User: The target is ribonuclease HII from the Patescibacteria group, possibly just one domain of it: MSKKLRYVVGIDEAGRGPLAGPVFVGAVLVDMKDKHKLKLLKGIKDSKKISQKKREEWSQVLRNNFEYHTSSISNSMIDKIGIQRAVLLGVKRVLRKMKRRPDIVLLDGLLRAPESYKQETIIKGDEKIPAISAASIVAKVGRDKKMVLIHADFPEYGFDRHKGYGTKLHYENIKKNGLSSCHRKTFCVNCINYVNQNETHKGAHPK

The starting design is a 67-residue minibinder: SEEEKREIAEMTRIQERRAARIDDPEFKANAEKFLRRAKAEPDLETARFYLIIVYFTLLAAGDEEEN

The predicted pose of the binder on its target:
Amino acid sequence: MSKKLRYVVGIDEAGRGPLAGPVFVGAVLVDMKDKHKLKLLKGIKDSKKISQKKREEWSQVLRNNFEYHTSSISNSMIDKIGIQRAVLLGVKRVLRKMKRRPDIVLLDGLLRAPESYKQETIIKGDEKIPAISAASIVAKVGRDKKMVLIHADFPEYGFDRHKGYGTKLHYENIKKNGLSSCHRKTFCVNCINYVNQNETHKGAHPK
Amino acid sequence: SEEEKREIAEMTRIQERRAARIDDPEFKANAEKFLRRAKAEPDLETARFYLIIVYFTLLAAGDEEEN
Repeated sequence: MSKKLRYVVGIDEAGRGPLAGPVFVGAVLVDMKDKHKLKLLKGIKDSKKISQKKREEWSQVLRNNFEYHTSSISNSMIDKIGIQRAVLLGVKRVLRKMKRRPDIVLLDGLLRAPESYKQETIIKGDEKIPAISAASIVAKVGRDKKMVLIHADFPEYGFDRHKGYGTKLHYENIKKNGLSSCHRKTFCVNCINYVNQNETHKGAHPK
Repeated sequence: SEEEKREIAEMTRIQERRAARIDDPEFKANAEKFLRRAKAEPDLETARFYLIIVYFTLLAAGDEEEN
């Protein structure tokens, strides 16, 4: 590999869709000249397609062997600036945290880095590109841990299980308890109406 | 430079052989996509960039270059 293109960072987010909690952005730096460390990435898989136990095992390997960073963008910031800008802010923050400036930035899906970086965005990159797969793992493990901590403060919603996603359990608990301070209010505009609409499939209640 | 052009041609040839051994069609398609971009790219640094993406795709697919 060329000495000019030595440091590659993979970037991915976790938690774009949930009704509650932050979105995370993960970044993992890979030194293309370190063949020993590159071999550690062999067999790394999409974080969504492996068990939670395997994700934690991979997270441990990554944290012990690679420069990595995460950025957490709060639910209140998501409500203020929108999810797209929140994720972009998270990308900017993880890149600013890098001790080693990357020569190349590889991003999942529709993510973008600032134009000053040499970059490529790869559809399903977390399935195809080990540096992006690694970033997806650190982002998801970090976010899942944060949601467990949030559950300790707000135990009535089930955040330890659904991680803030809009499951049937989560909507039922919103109906019972209302929205918490960790909910994304702009995502939840129709949360009560959505639950009522689902119940209306059993009977008519026009509103 | 001519030396850089030869390096890129050799890297491309090696990675084409490795991509041919991939059974998974999605990894193979991704590797071939960026191989085509590298071959068509007149800027040598950008061609190397595409070859790095190929390298990662091959690594994810479990292929290793033999000595």

Where do they meet?

Expert: The site includes the target's nonpolar V8, V30, I104 and L106, all in strands, along with L5, M32, L38, I129 and P130. Its charged residues include K42, K118, E120, E127 and K128. Binder helix 3 covers the nonpolar patch, while helix 2 runs past target E120 and K128. All structures and binding outcomes here are computational predictions, and none has been measured.

User: What does F34I do to the starting design?

Expert: Binder F34, in helix 2, rests against target E120. The mutant is predicted to bind much more weakly, so the starting design remains the baseline, the best so far. No reliable bound structure emerges, but the shorter, branched isoleucine may lack the ring's reach.

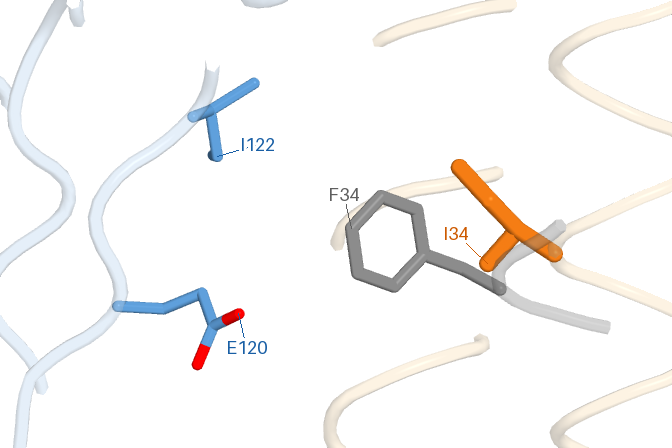
F34I beside target E120 and I122, with the old side chain gray, the new one orange and target residues blue. Dashes in these pictures mark polar contacts in a single prediction; a bond that most other predictions lack is treated as absent in the text.

User: What about F49N?

Expert: From helix 3, binder F49 touches target I104, L106, K118, Q119 and E120. Asparagine ranks far worse and is dropped. The binder's placement becomes uncertain, plausibly because a small polar amide is a poor cover for this broad, partly nonpolar surface.

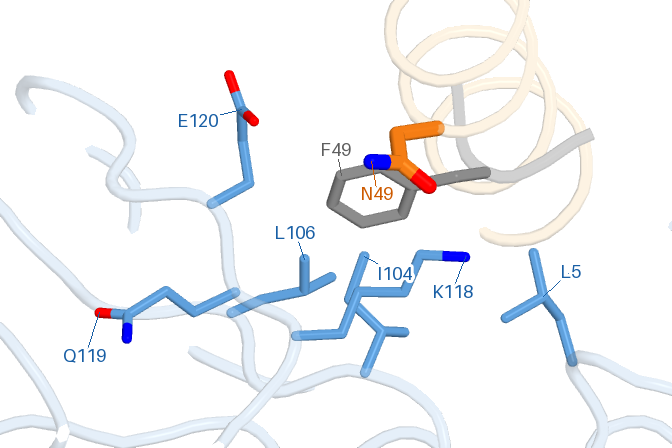
F49N with target L5, I104, L106, K118, Q119 and E120.

User: How does L59P fare?

Expert: Binder L59, late in helix 3, lies against target K42 and P130. Predicted affinity decreases, and leucine stays. The new contacts cannot be read reliably, but proline lacks the backbone hydrogen that a helix uses for hydrogen bonding and may distort this turn.

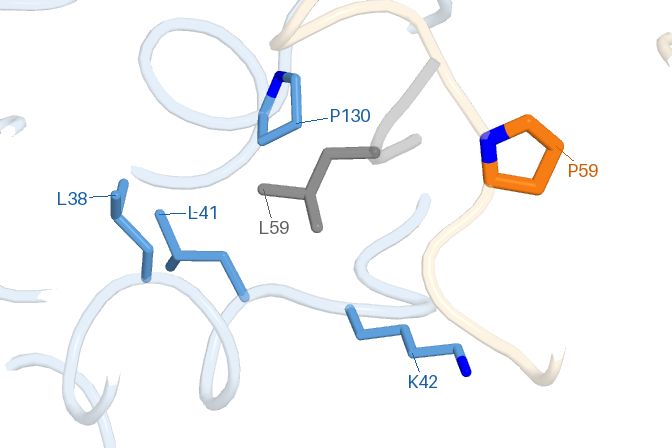
L59P laid onto the earlier design's pose, near target L38, L41, K42 and P130.

User: And F49K?

Expert: This puts a charge in place of the ring that spans target I104, L106 and K118 through E120. The mutant ranks lower and is set aside, with no dependable binding geometry. Lysine is long, but its positive tip probably suits neither the nonpolar residues nor the neighboring target K118.

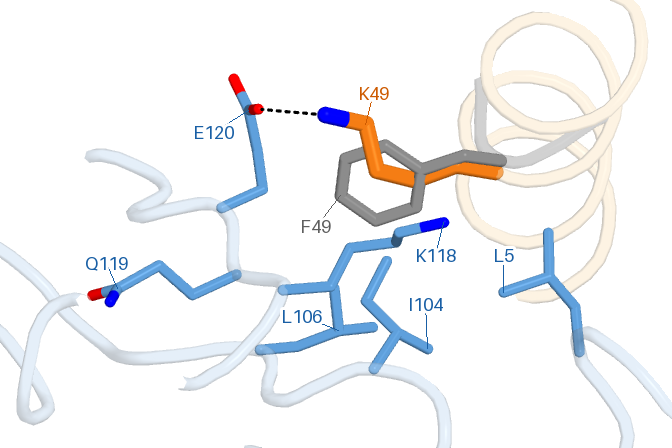
F49K facing target I104, L106, K118 and E120.

User: What happens with E64D?

Expert: Binder E64, in the loop after helix 3, leans on target K42 and forms a salt bridge with it. Predicted affinity is about the same, so the baseline stands. The shorter aspartate only grazes that lysine, suggesting that the bridge contributes little here.

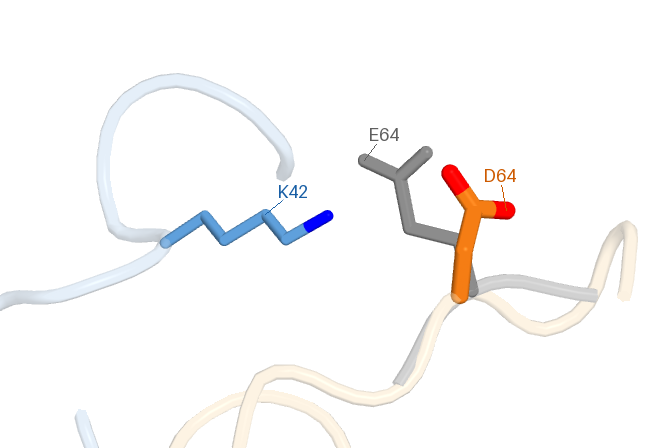
E64D next to target K42.

User: What is the effect of F27W?

Expert: Binder F27, in helix 2, sits against target E127 and K128. Predicted affinity falls sharply, and the mutation is not kept. The complex is too uncertain to describe, though tryptophan's double ring may be too bulky for this spot.

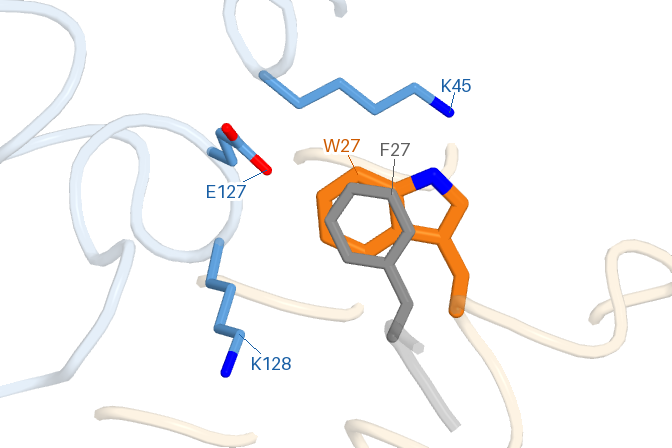
F27W near target K45, E127 and K128.

User: How about F34Y?

Expert: This adds a hydroxyl to the binder ring that touches target E120. The mutant is predicted to bind much more tightly and becomes the baseline. Y34 keeps that contact and adds a hydrogen bond to the glutamate, which likely explains the gain. Isoleucine offers neither the ring nor the donor.

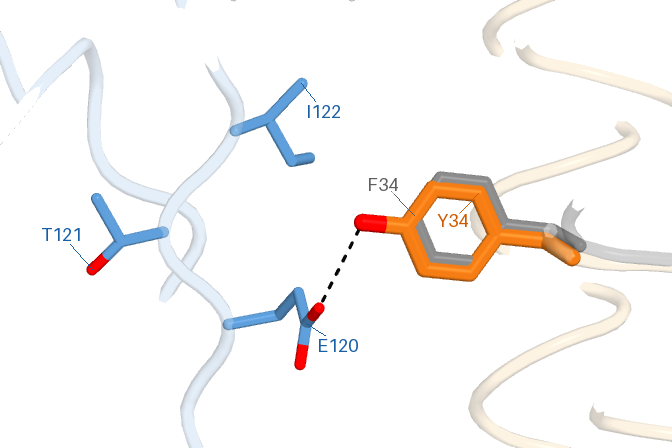
F34Y alongside target E120, T121 and I122.

User: With Y34 in place, what does F27L do?

Expert: In this baseline, binder F27 contacts target K128. Leucine ranks far higher and is carried forward. L27 still meets that lysine, and binder F56 gains contact with target A131. Given the tryptophan result, a smaller side chain here may let the binder settle more snugly.

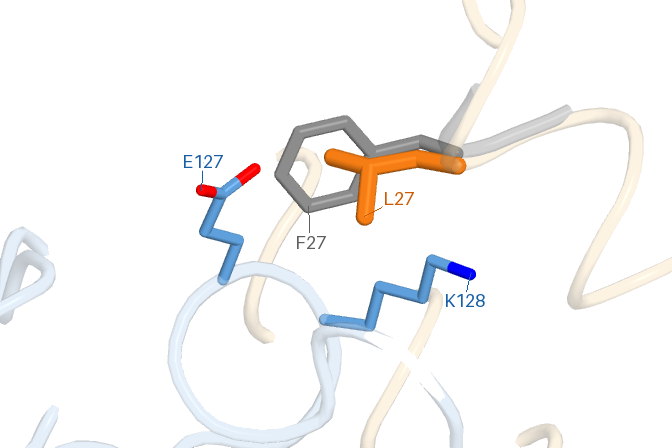
F27L beside target E127 and K128.

User: What about I52L?

Expert: Binder I52, in helix 3, nestles against target L5, M32 and I104. The mutant is predicted to bind more weakly, so isoleucine stays. Leucine keeps those partners and adds target V8, while binder E45 loses touch with target L5. The contacts do not clearly explain the decline; isoleucine's shape may simply fit better.

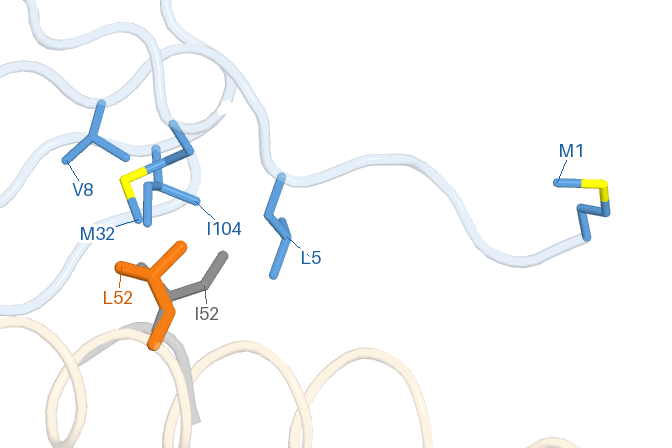
I52L among target M1, L5, V8, M32 and I104.

User: How does R48T compare?

Expert: Binder R48, also in helix 3, touches target S2. The mutant ranks about level with the baseline and is not adopted. Threonine meets target S2 and L5, and binder E45 gains a salt bridge to target K118. These additions apparently bring no net benefit.

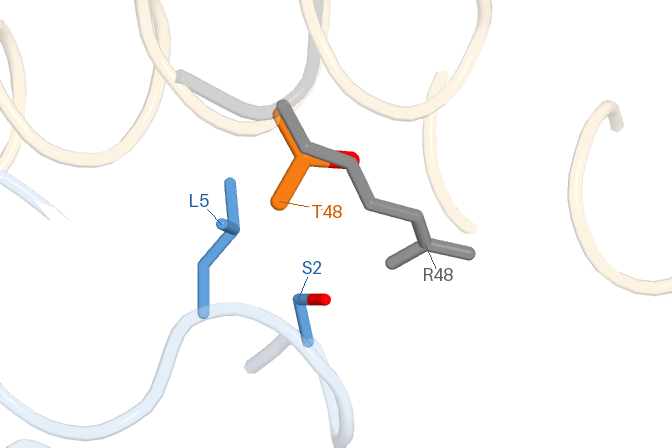
R48T with target S2 and L5.

User: And Q15W?

Expert: Binder Q15, in helix 1, has no persistent contact with the target. Predicted affinity is essentially unchanged, and glutamine stays. Tryptophan finds no lasting partner either, so the position probably lies outside the working interface.

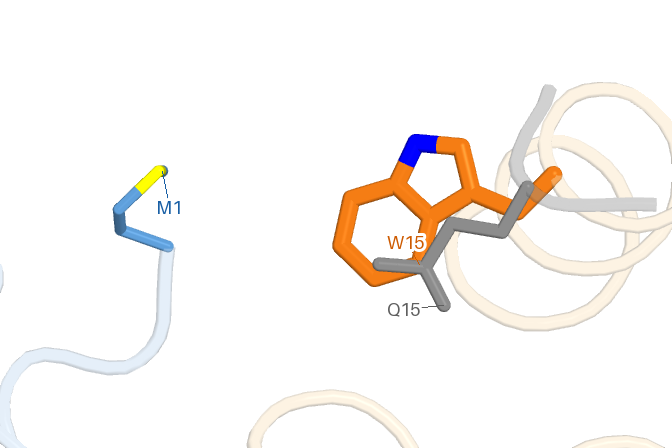
Q15W shown with target M1.

User: What happens with F49M and D63K together?

Expert: Binder F49 touches target I104, L106, K118, Q119 and E120, whereas binder D63, in the loop, has no regular target partner. Predicted affinity increases, and both mutations enter the baseline. M49 keeps all those contacts except L106, and K63 remains unengaged. Binder E4 gains a salt bridge to target K4 and binder T46 a hydrogen bond to target K118, while binder A60 loses contact with target K128.

Flexible methionine may supply nonpolar cover that asparagine and lysine cannot, and the charge reversal might act indirectly. Neither mutation appears alone, so neither can take the credit.

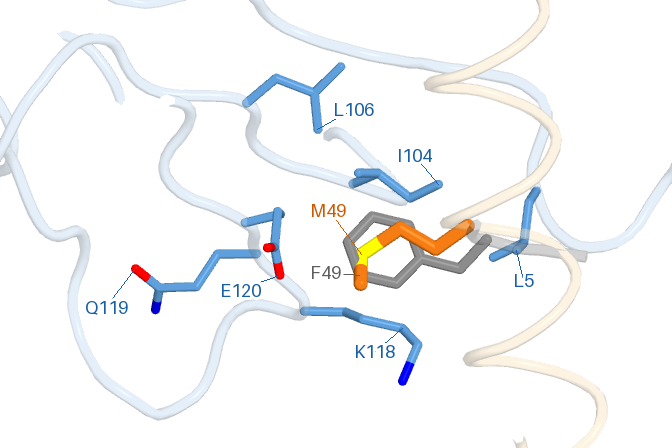
F49M against target I104, L106, K118, Q119 and E120.

User: What does R48I do on that baseline?

Expert: Binder R48 now rests on target L5. The ranking hardly moves, and arginine is retained. Isoleucine touches target M1 and L5, and binder D43 forms a salt bridge with target K118. Meanwhile, binder E4 loses its bridge to target K4, and binder E45 parts from target L5 and K118. As with threonine, the side chain at this position seems to matter little.

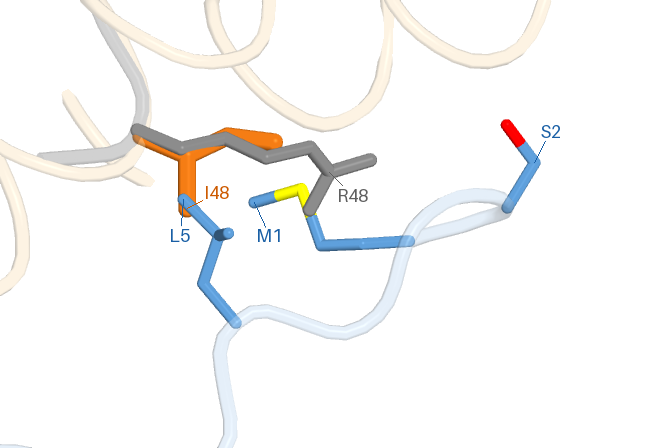
R48I near target M1, S2 and L5.

User: How does F56V fare?

Expert: Binder F56 reaches from helix 3 into target V8, V30, M32, L106, I129, P130 and A131. The mutant is predicted to bind far more weakly and is discarded. Valine reaches only M32 and I129 of that set. Binder E45, I52 and Y55 also lose their respective contacts with target L5, M32 and L38. The large ring likely fills a hydrophobic pocket and helps seat the whole helix.

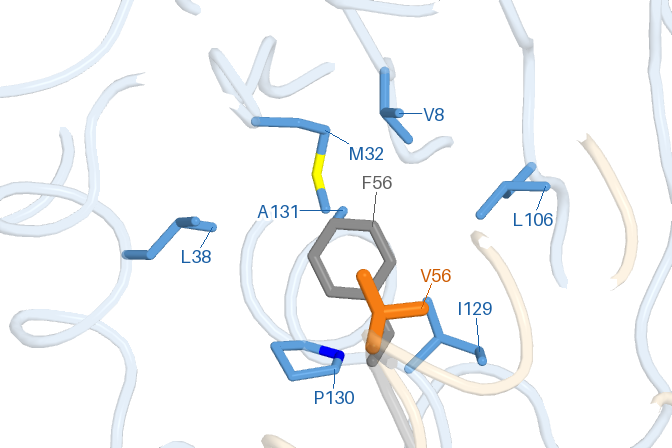
F56V amid target V8, M32, L38, L106, I129, P130 and A131.

User: What about I53R?

Expert: Binder I53, in the middle of helix 3, contacts target L106 and E120. Arginine ranks much lower, leaving the baseline as it is. There is no trustworthy bound arrangement to inspect. Arginine could in principle pair with the glutamate, but crowding a long, charged group against the leucine probably costs more.

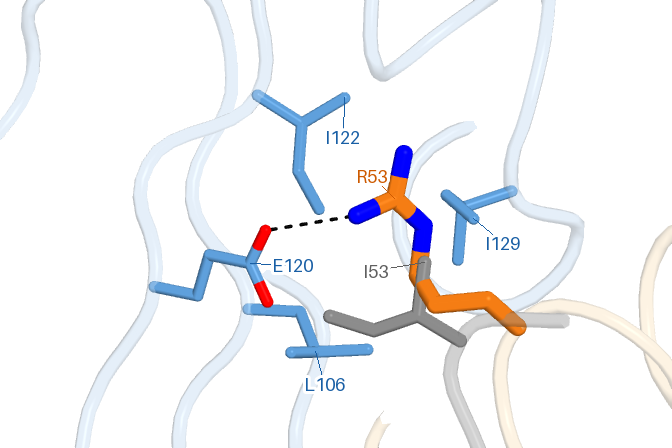
I53R with target L106, E120, I122 and I129.

User: What is the effect of N30A?

Expert: Binder N30, in helix 2, lies against target K128. The mutant is predicted to bind about as tightly as the baseline and is not carried forward. Alanine scarcely reaches the lysine, and the bridge from binder E4 to target K4 disappears. Neither interaction seems essential.

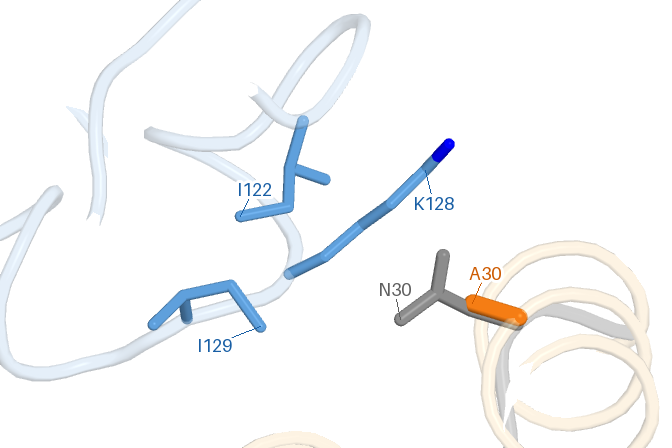
N30A near target I122, K128 and I129.

User: And T46Y?

Expert: Binder T46, early in helix 3, hydrogen-bonds to target K118. Predicted affinity holds steady, so threonine stays. Tyrosine lies against the lysine without that bond. Binder E45 gains a salt bridge to the same lysine but leaves target L5, and binder E4 loses its bridge to target K4. These exchanges may roughly cancel.

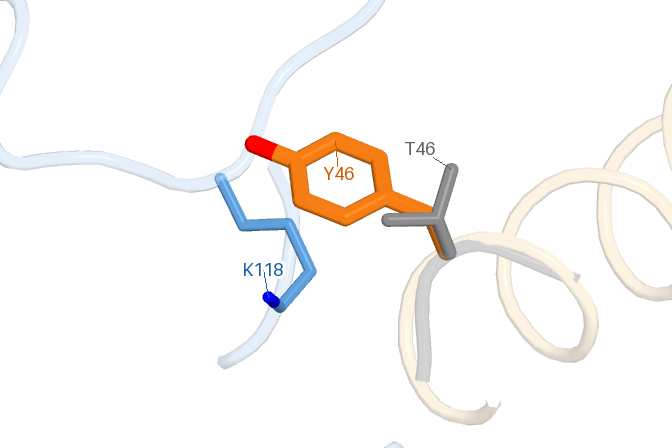
T46Y beside target K118.

User: What does E64D do on the current baseline?

Expert: Binder E64 still forms its salt bridge with target K42. The mutant ranks about the same, and glutamate is retained. This time aspartate preserves the bridge. Since the mutation is neutral whether the bridge survives or not, this loop pairing probably has little influence.

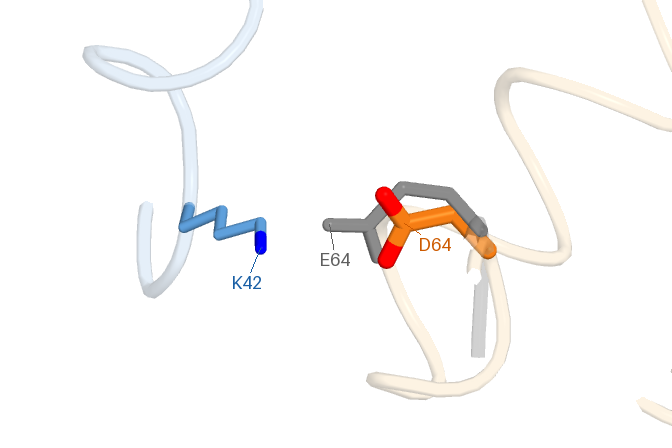
E64D with target K42.

User: Which design is best overall, and what does this target want from a binder?

Expert: The best carries F27L, F34Y, F49M and D63K. It is predicted to bind far more tightly than the start, with a confidently modelled interface. Its sequence is: SEEEKREIAEMTRIQERRAARIDDPELKANAEKYLRRAKAEPDLETARMYLIIVYFTLLAAGKEEEN

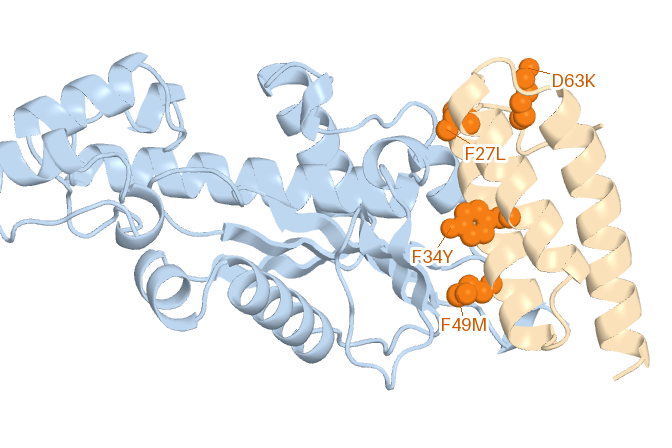
The final complex, with the target pale blue, the binder pale orange and side chains that differ from the start as orange spheres.

The predictions favor a nonpolar face on binder helix 3. That means a large ring at 56 for the pocket around target V8, M32 and L106, isoleucine at 52 and 53, and leucine at 59. Position 49 suits a sizable nonpolar residue, phenylalanine or methionine, against target I104. On helix 2, they favor a compact leucine at 27 beside target K128, and tyrosine at 34 to hydrogen-bond with target E120, which also pairs with binder R37.

They disfavor shrinking 56 to valine, putting polar or charged residues at 49, and placing arginine at 53. Tryptophan at 27, isoleucine at 34, proline at 59 and even leucine at 52 also rank lower. Binder positions 15, 30, 46, 48 and 64 tolerate the substitutions tried, and extra contacts around the edge of the site do not by themselves mean higher predicted affinity.